# Design review: a minibinder against a Rap1a immunity protein domain

The target is a Rap1a immunity protein domain-containing protein from an Alphaproteobacteria bacterium.

Target sequence, possibly one domain of the protein: MPARRHNKRLLILSAVLACLSVPVQAQPAPQPAAPAATASTDPSADPNYQYTAAWLADICRPAVKTWEKTKAGGTVEPHEVKDFEDCMMYLSGFRDGYDYLHKPVENQPIFCIPSEVVTGKLAQAFLSHIDLYADAGAKNIVDGIGAAFGEAYPCPKAK

The site is largely helical, mixing aromatic and aliphatic side chains with glycines and acidic residues, and it extends into more polar loops. The binder is a helical miniprotein of 85 residues.

Starting binder sequence: MSFKEILKKRKKNYEKYLKENKVPKKEQKKIIKVFEEVMDETLKNMDKFFKKKKKIKKLSEDNLINLLDGMFLVNLGRKARKLRR

This is the structural model for those sequences.
Amino acid sequence: MPARRHNKRLLILSAVLACLSVPVQAQPAPQPAAPAATASTDPSADPNYQYTAAWLADICRPAVKTWEKTKAGGTVEPHEVKDFEDCMMYLSGFRDGYDYLHKPVENQPIFCIPSEVVTGKLAQAFLSHIDLYADAGAKNIVDGIGAAFGEAYPCPKAK
Amino acid sequence: MSFKEILKKRKKNYEKYLKENKVPKKEQKKIIKVFEEVMDETLKNMDKFFKKKKKIKKLSEDNLINLLDGMFLVNLGRKARKLRR
């Protein structure tokens, strides 16, 4: 009955910038039914693919492999630089912009990333989410990141 | 709806959000000034994409909004790091 009464707290989701129509009511747990088939087909051929969560995930897969290699003492090769920088700069910028918008309020944000979490860990969390849930890659990029970080880094209980 | 109108709507929603959460007015003005500066930067970035019409003609409206919102957040993040006093 009051389900469509725009519960401001959820709609607000610091989603001022994600101001996409986020479903108002809490959805049931994501269905684990299908394997993550969000791996893109030919990304250059599908204009609806660009700037989806799947699109970013395809950039971040090689970037995370590169990051993991550097943790093991390897170096970034020239051909790896673009995906690595694109992924890491996007996620770090997203996090920092989100944190900036949220810090002046005592609202319940979508996610709460501890300050010590480095961007490589964020990229791993994002990929794990996109690969686990069948529909996650089809979301717009902002909603896909928000869902992934909300799962991996839920906020502490307010009360 | 133009990119400018979309970002103005985002700003209006954020102003309402700050007010509803009783953020002090001085802090509201400071944050909104930064919001507006990042809006202007983001619209310039979108103008560059628009001048490359081939890419924009291929993108769906939802994907264009995704690009706009994502670019704004990333630009805001860069700005926030520089303002980290």

All structures, and all judgments of whether binding strengthens, weakens or holds, are computed rather than measured. Each mutant carries a substitution in the template, meaning the best binder so far.

## 1. p.Leu73Gly

Leu73, in binder helix 3, rests against target Phe94. For the p.Leu73Gly mutant, predicted affinity relative to the template falls sharply. No reliable binding arrangement emerges. Glycine removes a hydrophobic side chain and tends to loosen helices, and either effect could be responsible. Leu73 stays.

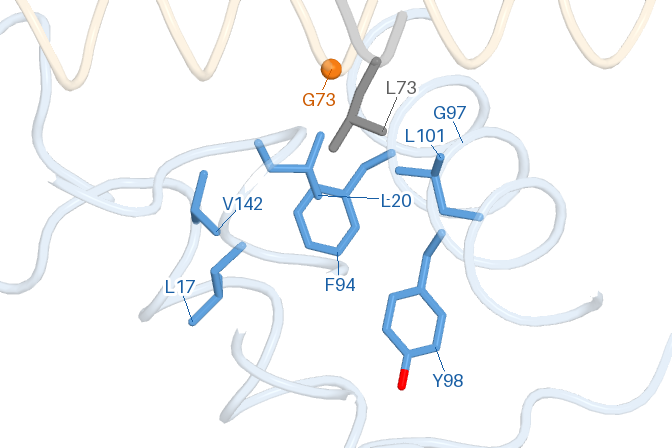
Binder p.Leu73Gly near target Phe94, Gly97 and Leu101, with the old side chain gray, the new residue orange and target residues blue. Each close-up shows one of several predicted models, with close polar atoms joined by dashes; the discussion ignores those that don't recur across predictions.

## 2. p.Tyr17Leu

Tyr17, in binder helix 1, lies against target Val105. As a result of p.Tyr17Leu, a large amount of predicted affinity is gained. The leucine only grazes target Leu17, Leu20 and Val105. Elsewhere, binder Asn66 gains hydrogen bonds to the backbone of target Ile141 and Val142, and binder Val74 meets target Gly93. Removing the bulky ring may let helix 3 seat better. This mutant becomes the template.

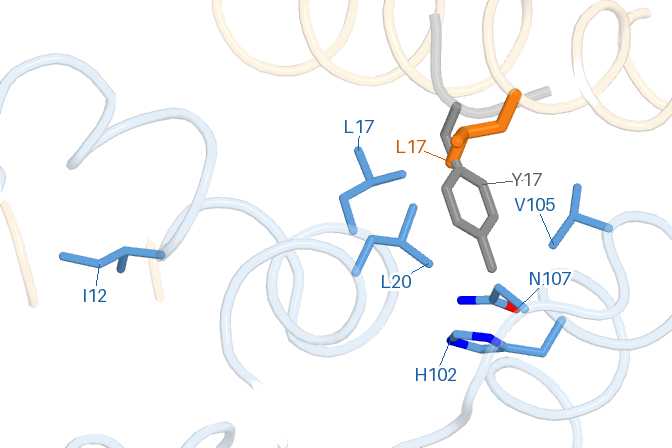
Binder p.Tyr17Leu with target Leu17, Leu20, Val105 and Asn107.

## 3. p.Asn21His

Asn21, in binder helix 1, contacts target Val105 and hydrogen-bonds to its backbone. The modelled interface after p.Asn21His is plausibly less stable. Histidine keeps those contacts and adds a hydrogen bond to target Asn107, but the binder moves, and its Asn66 loses hold of target Ile141 and Val142. That distant loss may outweigh the local gain, and Asn21 is retained.

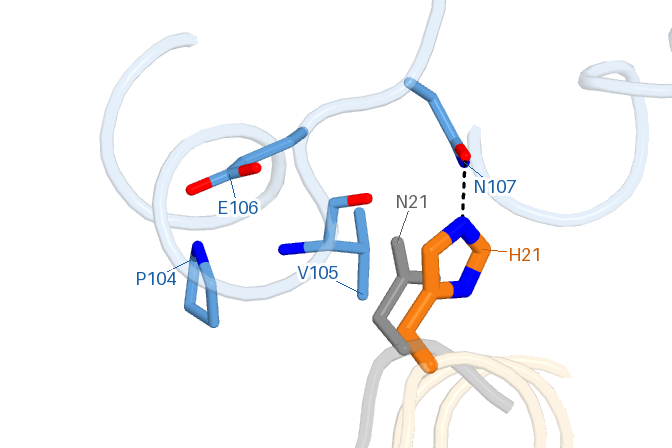
Binder p.Asn21His beside target Pro104, Val105, Glu106 and Asn107.

## 4. p.Lys9Ile

Lys9, in binder helix 1, brushes target Leu10. With p.Lys9Ile, binding holds steady, per the model. Isoleucine makes no lasting target contact, while a hydrogen bond to target Ser92 appears elsewhere and another to target Asn48 disappears. The position seems peripheral, and the template is unchanged.

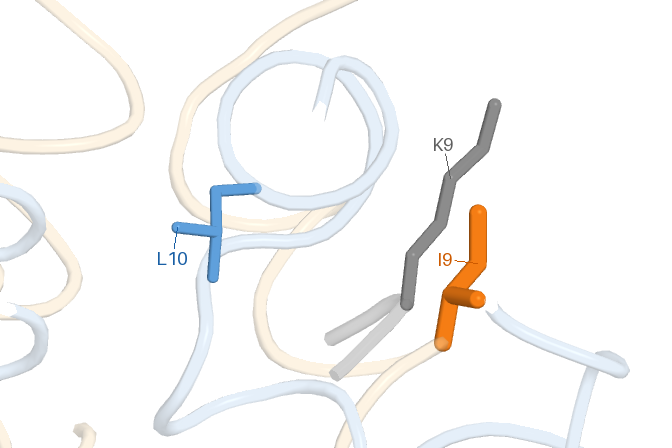
Binder p.Lys9Ile with target Leu10.

## 5. p.Val23Arg

Val23, in a binder loop, sits against target Pro104. For the p.Val23Arg mutant, predicted affinity stays about level. The binder shifts, arginine only skims Pro104, and binder Asn63 loses its hydrogen bond to the backbone of target Asn48. The loop may leave room for the charge to reach solvent. The substitution is not kept.

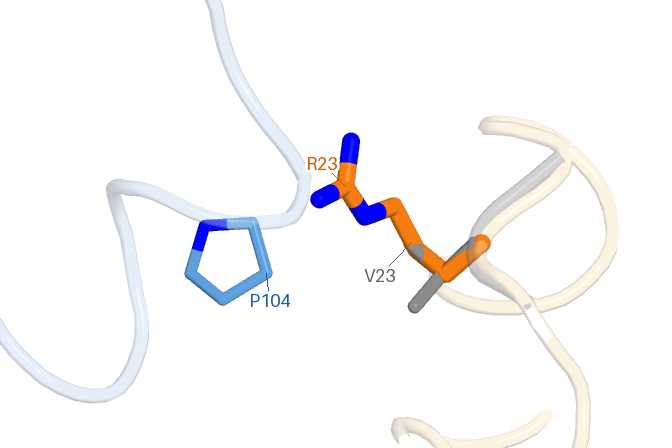
Binder p.Val23Arg near target Pro104, with the old binder overlaid on the new placement.

## 6. p.Phe35Met

Phe35, in binder helix 2, leans on target Leu101. As a result of p.Phe35Met, predicted affinity is neither clearly gained nor lost. The binder repositions, and methionine has no persistent target partner, suggesting that the aromatic contact is dispensable. The template keeps Phe35.

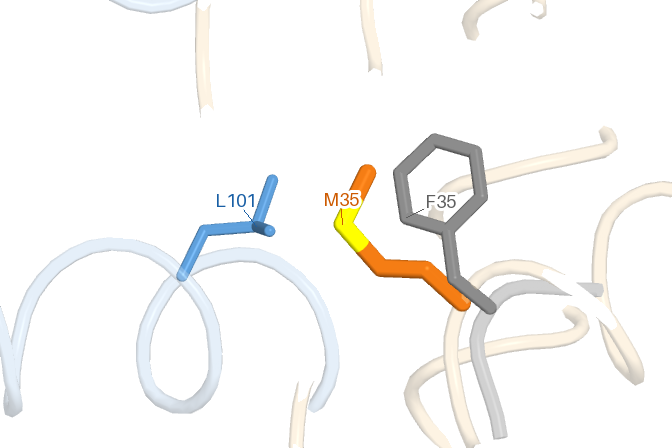
Binder p.Phe35Met with target Leu101.

## 7. p.Leu18Lys

Leu18, in binder helix 1, lightly contacts target Pro104 and Val105. The interface after p.Leu18Lys is predicted to be far less stable. The mutant cannot be placed with confidence. Such light contacts do not explain so large a loss; perhaps leucine also supports the binder's fold, where a charge would be costly. Leu18 stays.

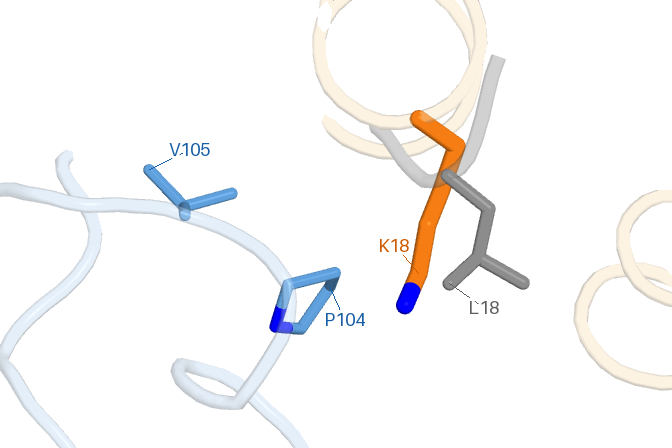
Binder p.Leu18Lys near target Pro104 and Val105.

## 8. p.Val34Met

Val34, in binder helix 2, meets target Tyr100. With p.Val34Met, modelled binding holds roughly steady. Methionine keeps the same partner, so its extra length apparently adds little. The template stands.

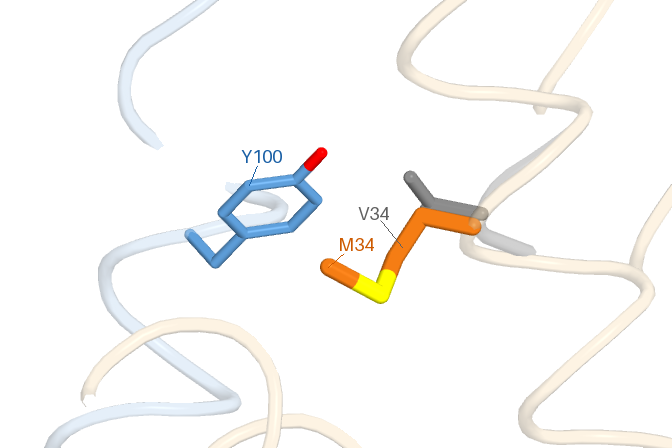
Binder p.Val34Met beside target Tyr100.

## 9. p.Leu76Lys

Leu76, in binder helix 3, nestles among target Gly97, Tyr100 and Leu101. For the p.Leu76Lys mutant, predicted affinity falls steeply. No dependable complex results. Target Gly97 probably leaves a hollow between hydrophobic neighbours, which suits leucine but would deprive a charged lysine of water. Leu76 is retained.

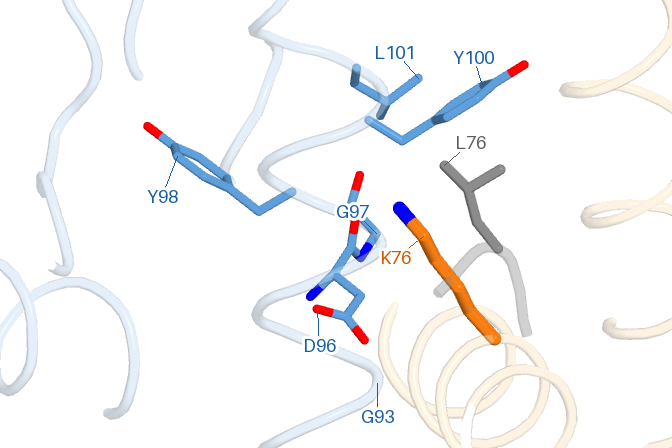
Binder p.Leu76Lys, overlaid on the template's placement, with target Gly97, Tyr100 and Leu101.

## 10. p.Ser60Leu

Ser60, in the binder loop before helix 3, hydrogen-bonds through its backbone to target Asn48. As a result of p.Ser60Leu, much predicted affinity is lost. The binder's placement becomes uncertain. Leucine could in principle make the same backbone bond, so the cause may be its bulk or the loss of serine's ability to cap a helix. Ser60 stays.

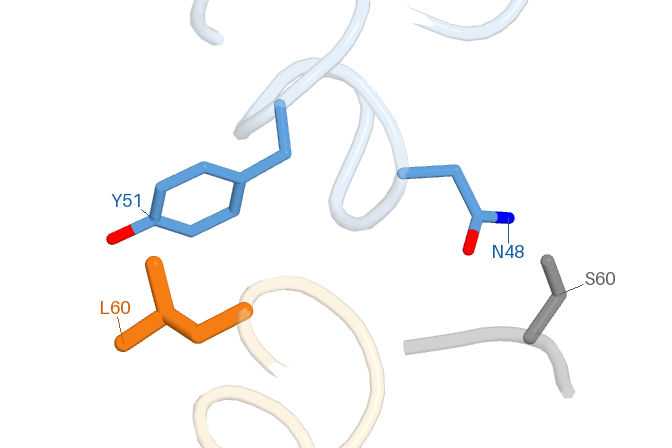
Binder p.Ser60Leu, overlaid on the template's placement, with target Asn48 and Tyr51.

## 11. p.Leu59Val

Leu59, in the same binder loop, rests on target Tyr51. The modelled interface after p.Leu59Val is plausibly more stable. Valine preserves that contact. Binder Asn63 now also reaches Tyr51, and its hydrogen bond moves from the backbone of target Asn48 to the side chain. The shorter residue may let this region fit more closely. This mutant becomes the template.

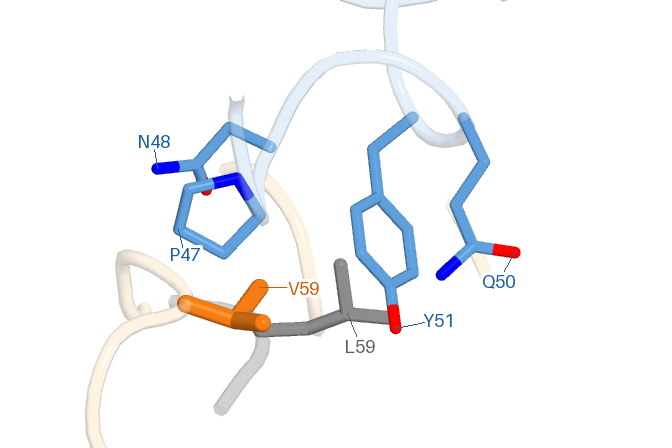
Binder p.Leu59Val with target Pro47, Asn48, Gln50 and Tyr51.

## 12. p.Val34Leu

Binder Val34 still lies against target Tyr100. With p.Val34Leu, binding is little changed, per the model. Leucine maintains the contact, and binder Leu18 settles against target Pro104. As with methionine, a larger hydrophobic residue seems to fit without benefit, so Val34 remains.

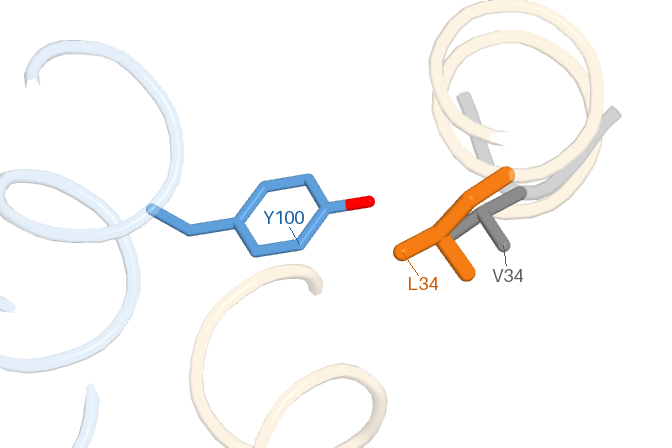
Binder p.Val34Leu beside target Tyr100.

## 13. p.Asn66Gly

Asn66, in binder helix 3, contacts target Asn140 and Val142 and hydrogen-bonds to the backbone of target Ile141 and Val142. For the p.Asn66Gly mutant, predicted affinity rises. Glycine makes only glancing contact, but the binder shifts, and its Asp62 hydrogen-bonds to target Asn140 through both backbone and side chain. The new seating may more than repay the lost bonds, even though Asp62 approaches the like charge of target Asp143. This mutant becomes the template.

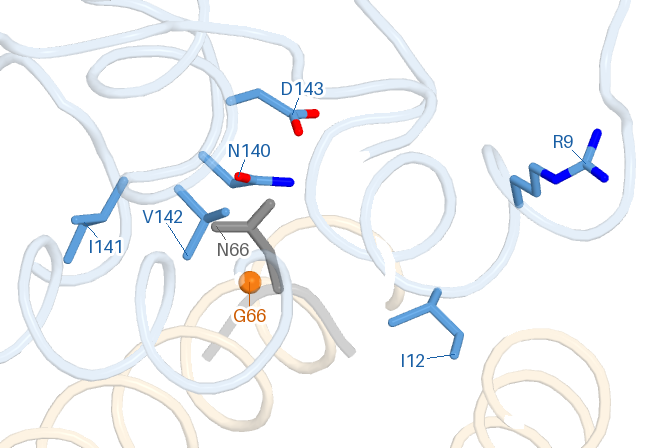
Binder p.Asn66Gly with target Asn140, Ile141, Val142 and Asp143.

## 14. p.Leu17Ala

Binder Leu17 now just reaches target Val105 and Asn107. As a result of p.Leu17Ala, predicted affinity shows no clear gain or loss. Alanine grazes Val105, and binder Arg10 gains contact with target Leu17. This supports the idea that the earlier gain here comes from removing tyrosine more than from adding leucine. The template keeps leucine.

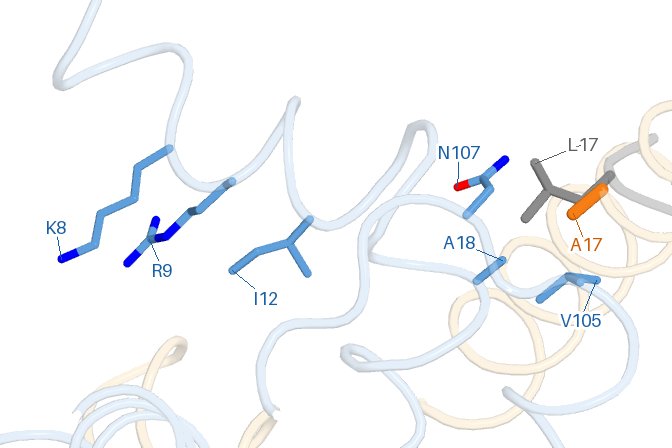
Binder p.Leu17Ala with target Ile12, Val105 and Asn107.

## 15. p.Glu61Lys

Glu61, in binder helix 3, has no consistent target contact. The modelled interface after p.Glu61Lys is plausibly as stable as before. Lysine finds no partner either, so the reversed charge probably faces solvent. The substitution is not kept.

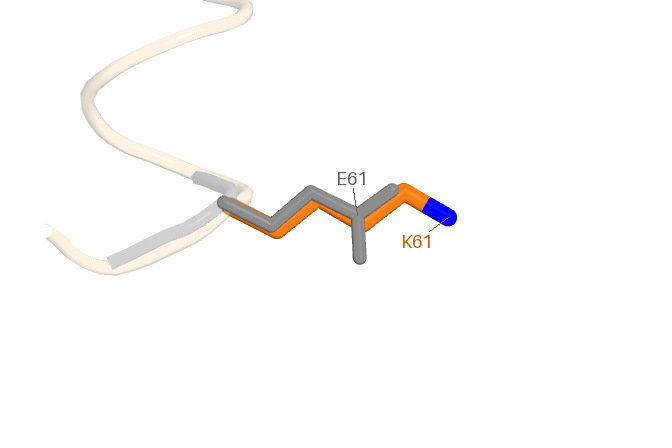
Binder p.Glu61Lys, with no target residue close enough to draw.

## The resulting design and the target's preferences

The best design is p.Tyr17Leu + p.Leu59Val + p.Asn66Gly. It is predicted to bind far better than the starting binder, with a confidently modelled interface.

Final binder sequence: MSFKEILKKRKKNYEKLLKENKVPKKEQKKIIKVFEEVMDETLKNMDKFFKKKKKIKKVSEDNLIGLLDGMFLVNLGRKARKLRR

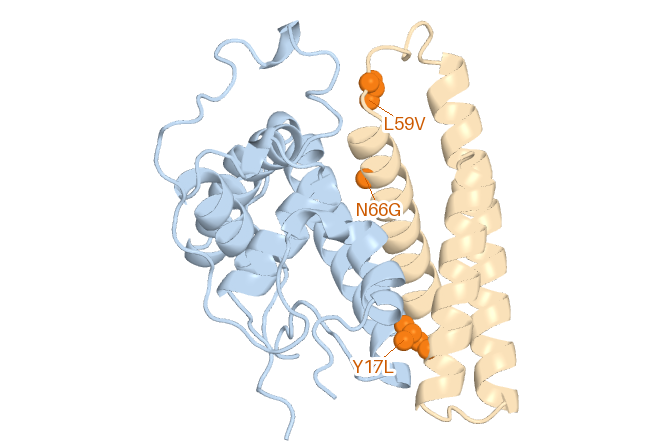
The final complex, with the target pale blue, the binder pale orange and the side chains that differ from the start as orange spheres.

The predictions favor a hydrophobic face on binder helix 3. Leu73 covers target Phe94 and Gly97, and Leu76 fits against target Gly97, Tyr100 and Leu101. Binder Val74 and Ala80 extend this face, and Arg81 forms a salt bridge with target Asp96, although these positions are untested.

At the target loop bearing Asn48 and Tyr51, the predictions favor a compact hydrophobic residue at binder position 59 and serine at 60, with binder Asn63 hydrogen-bonding alongside. They also prefer leucine or alanine to tyrosine at binder position 17, and glycine to asparagine at 66. Every retained substitution shrinks a side chain and brings new contacts elsewhere, suggesting that overall fit matters more than any added local bond.

The predictions argue against glycine at binder position 73, lysine at 18 or 76, leucine at 60 and, less strongly, histidine at 21. Binder positions 9, 23, 34, 35 and 61 tolerate the substitutions tried, with no predicted gain in binding.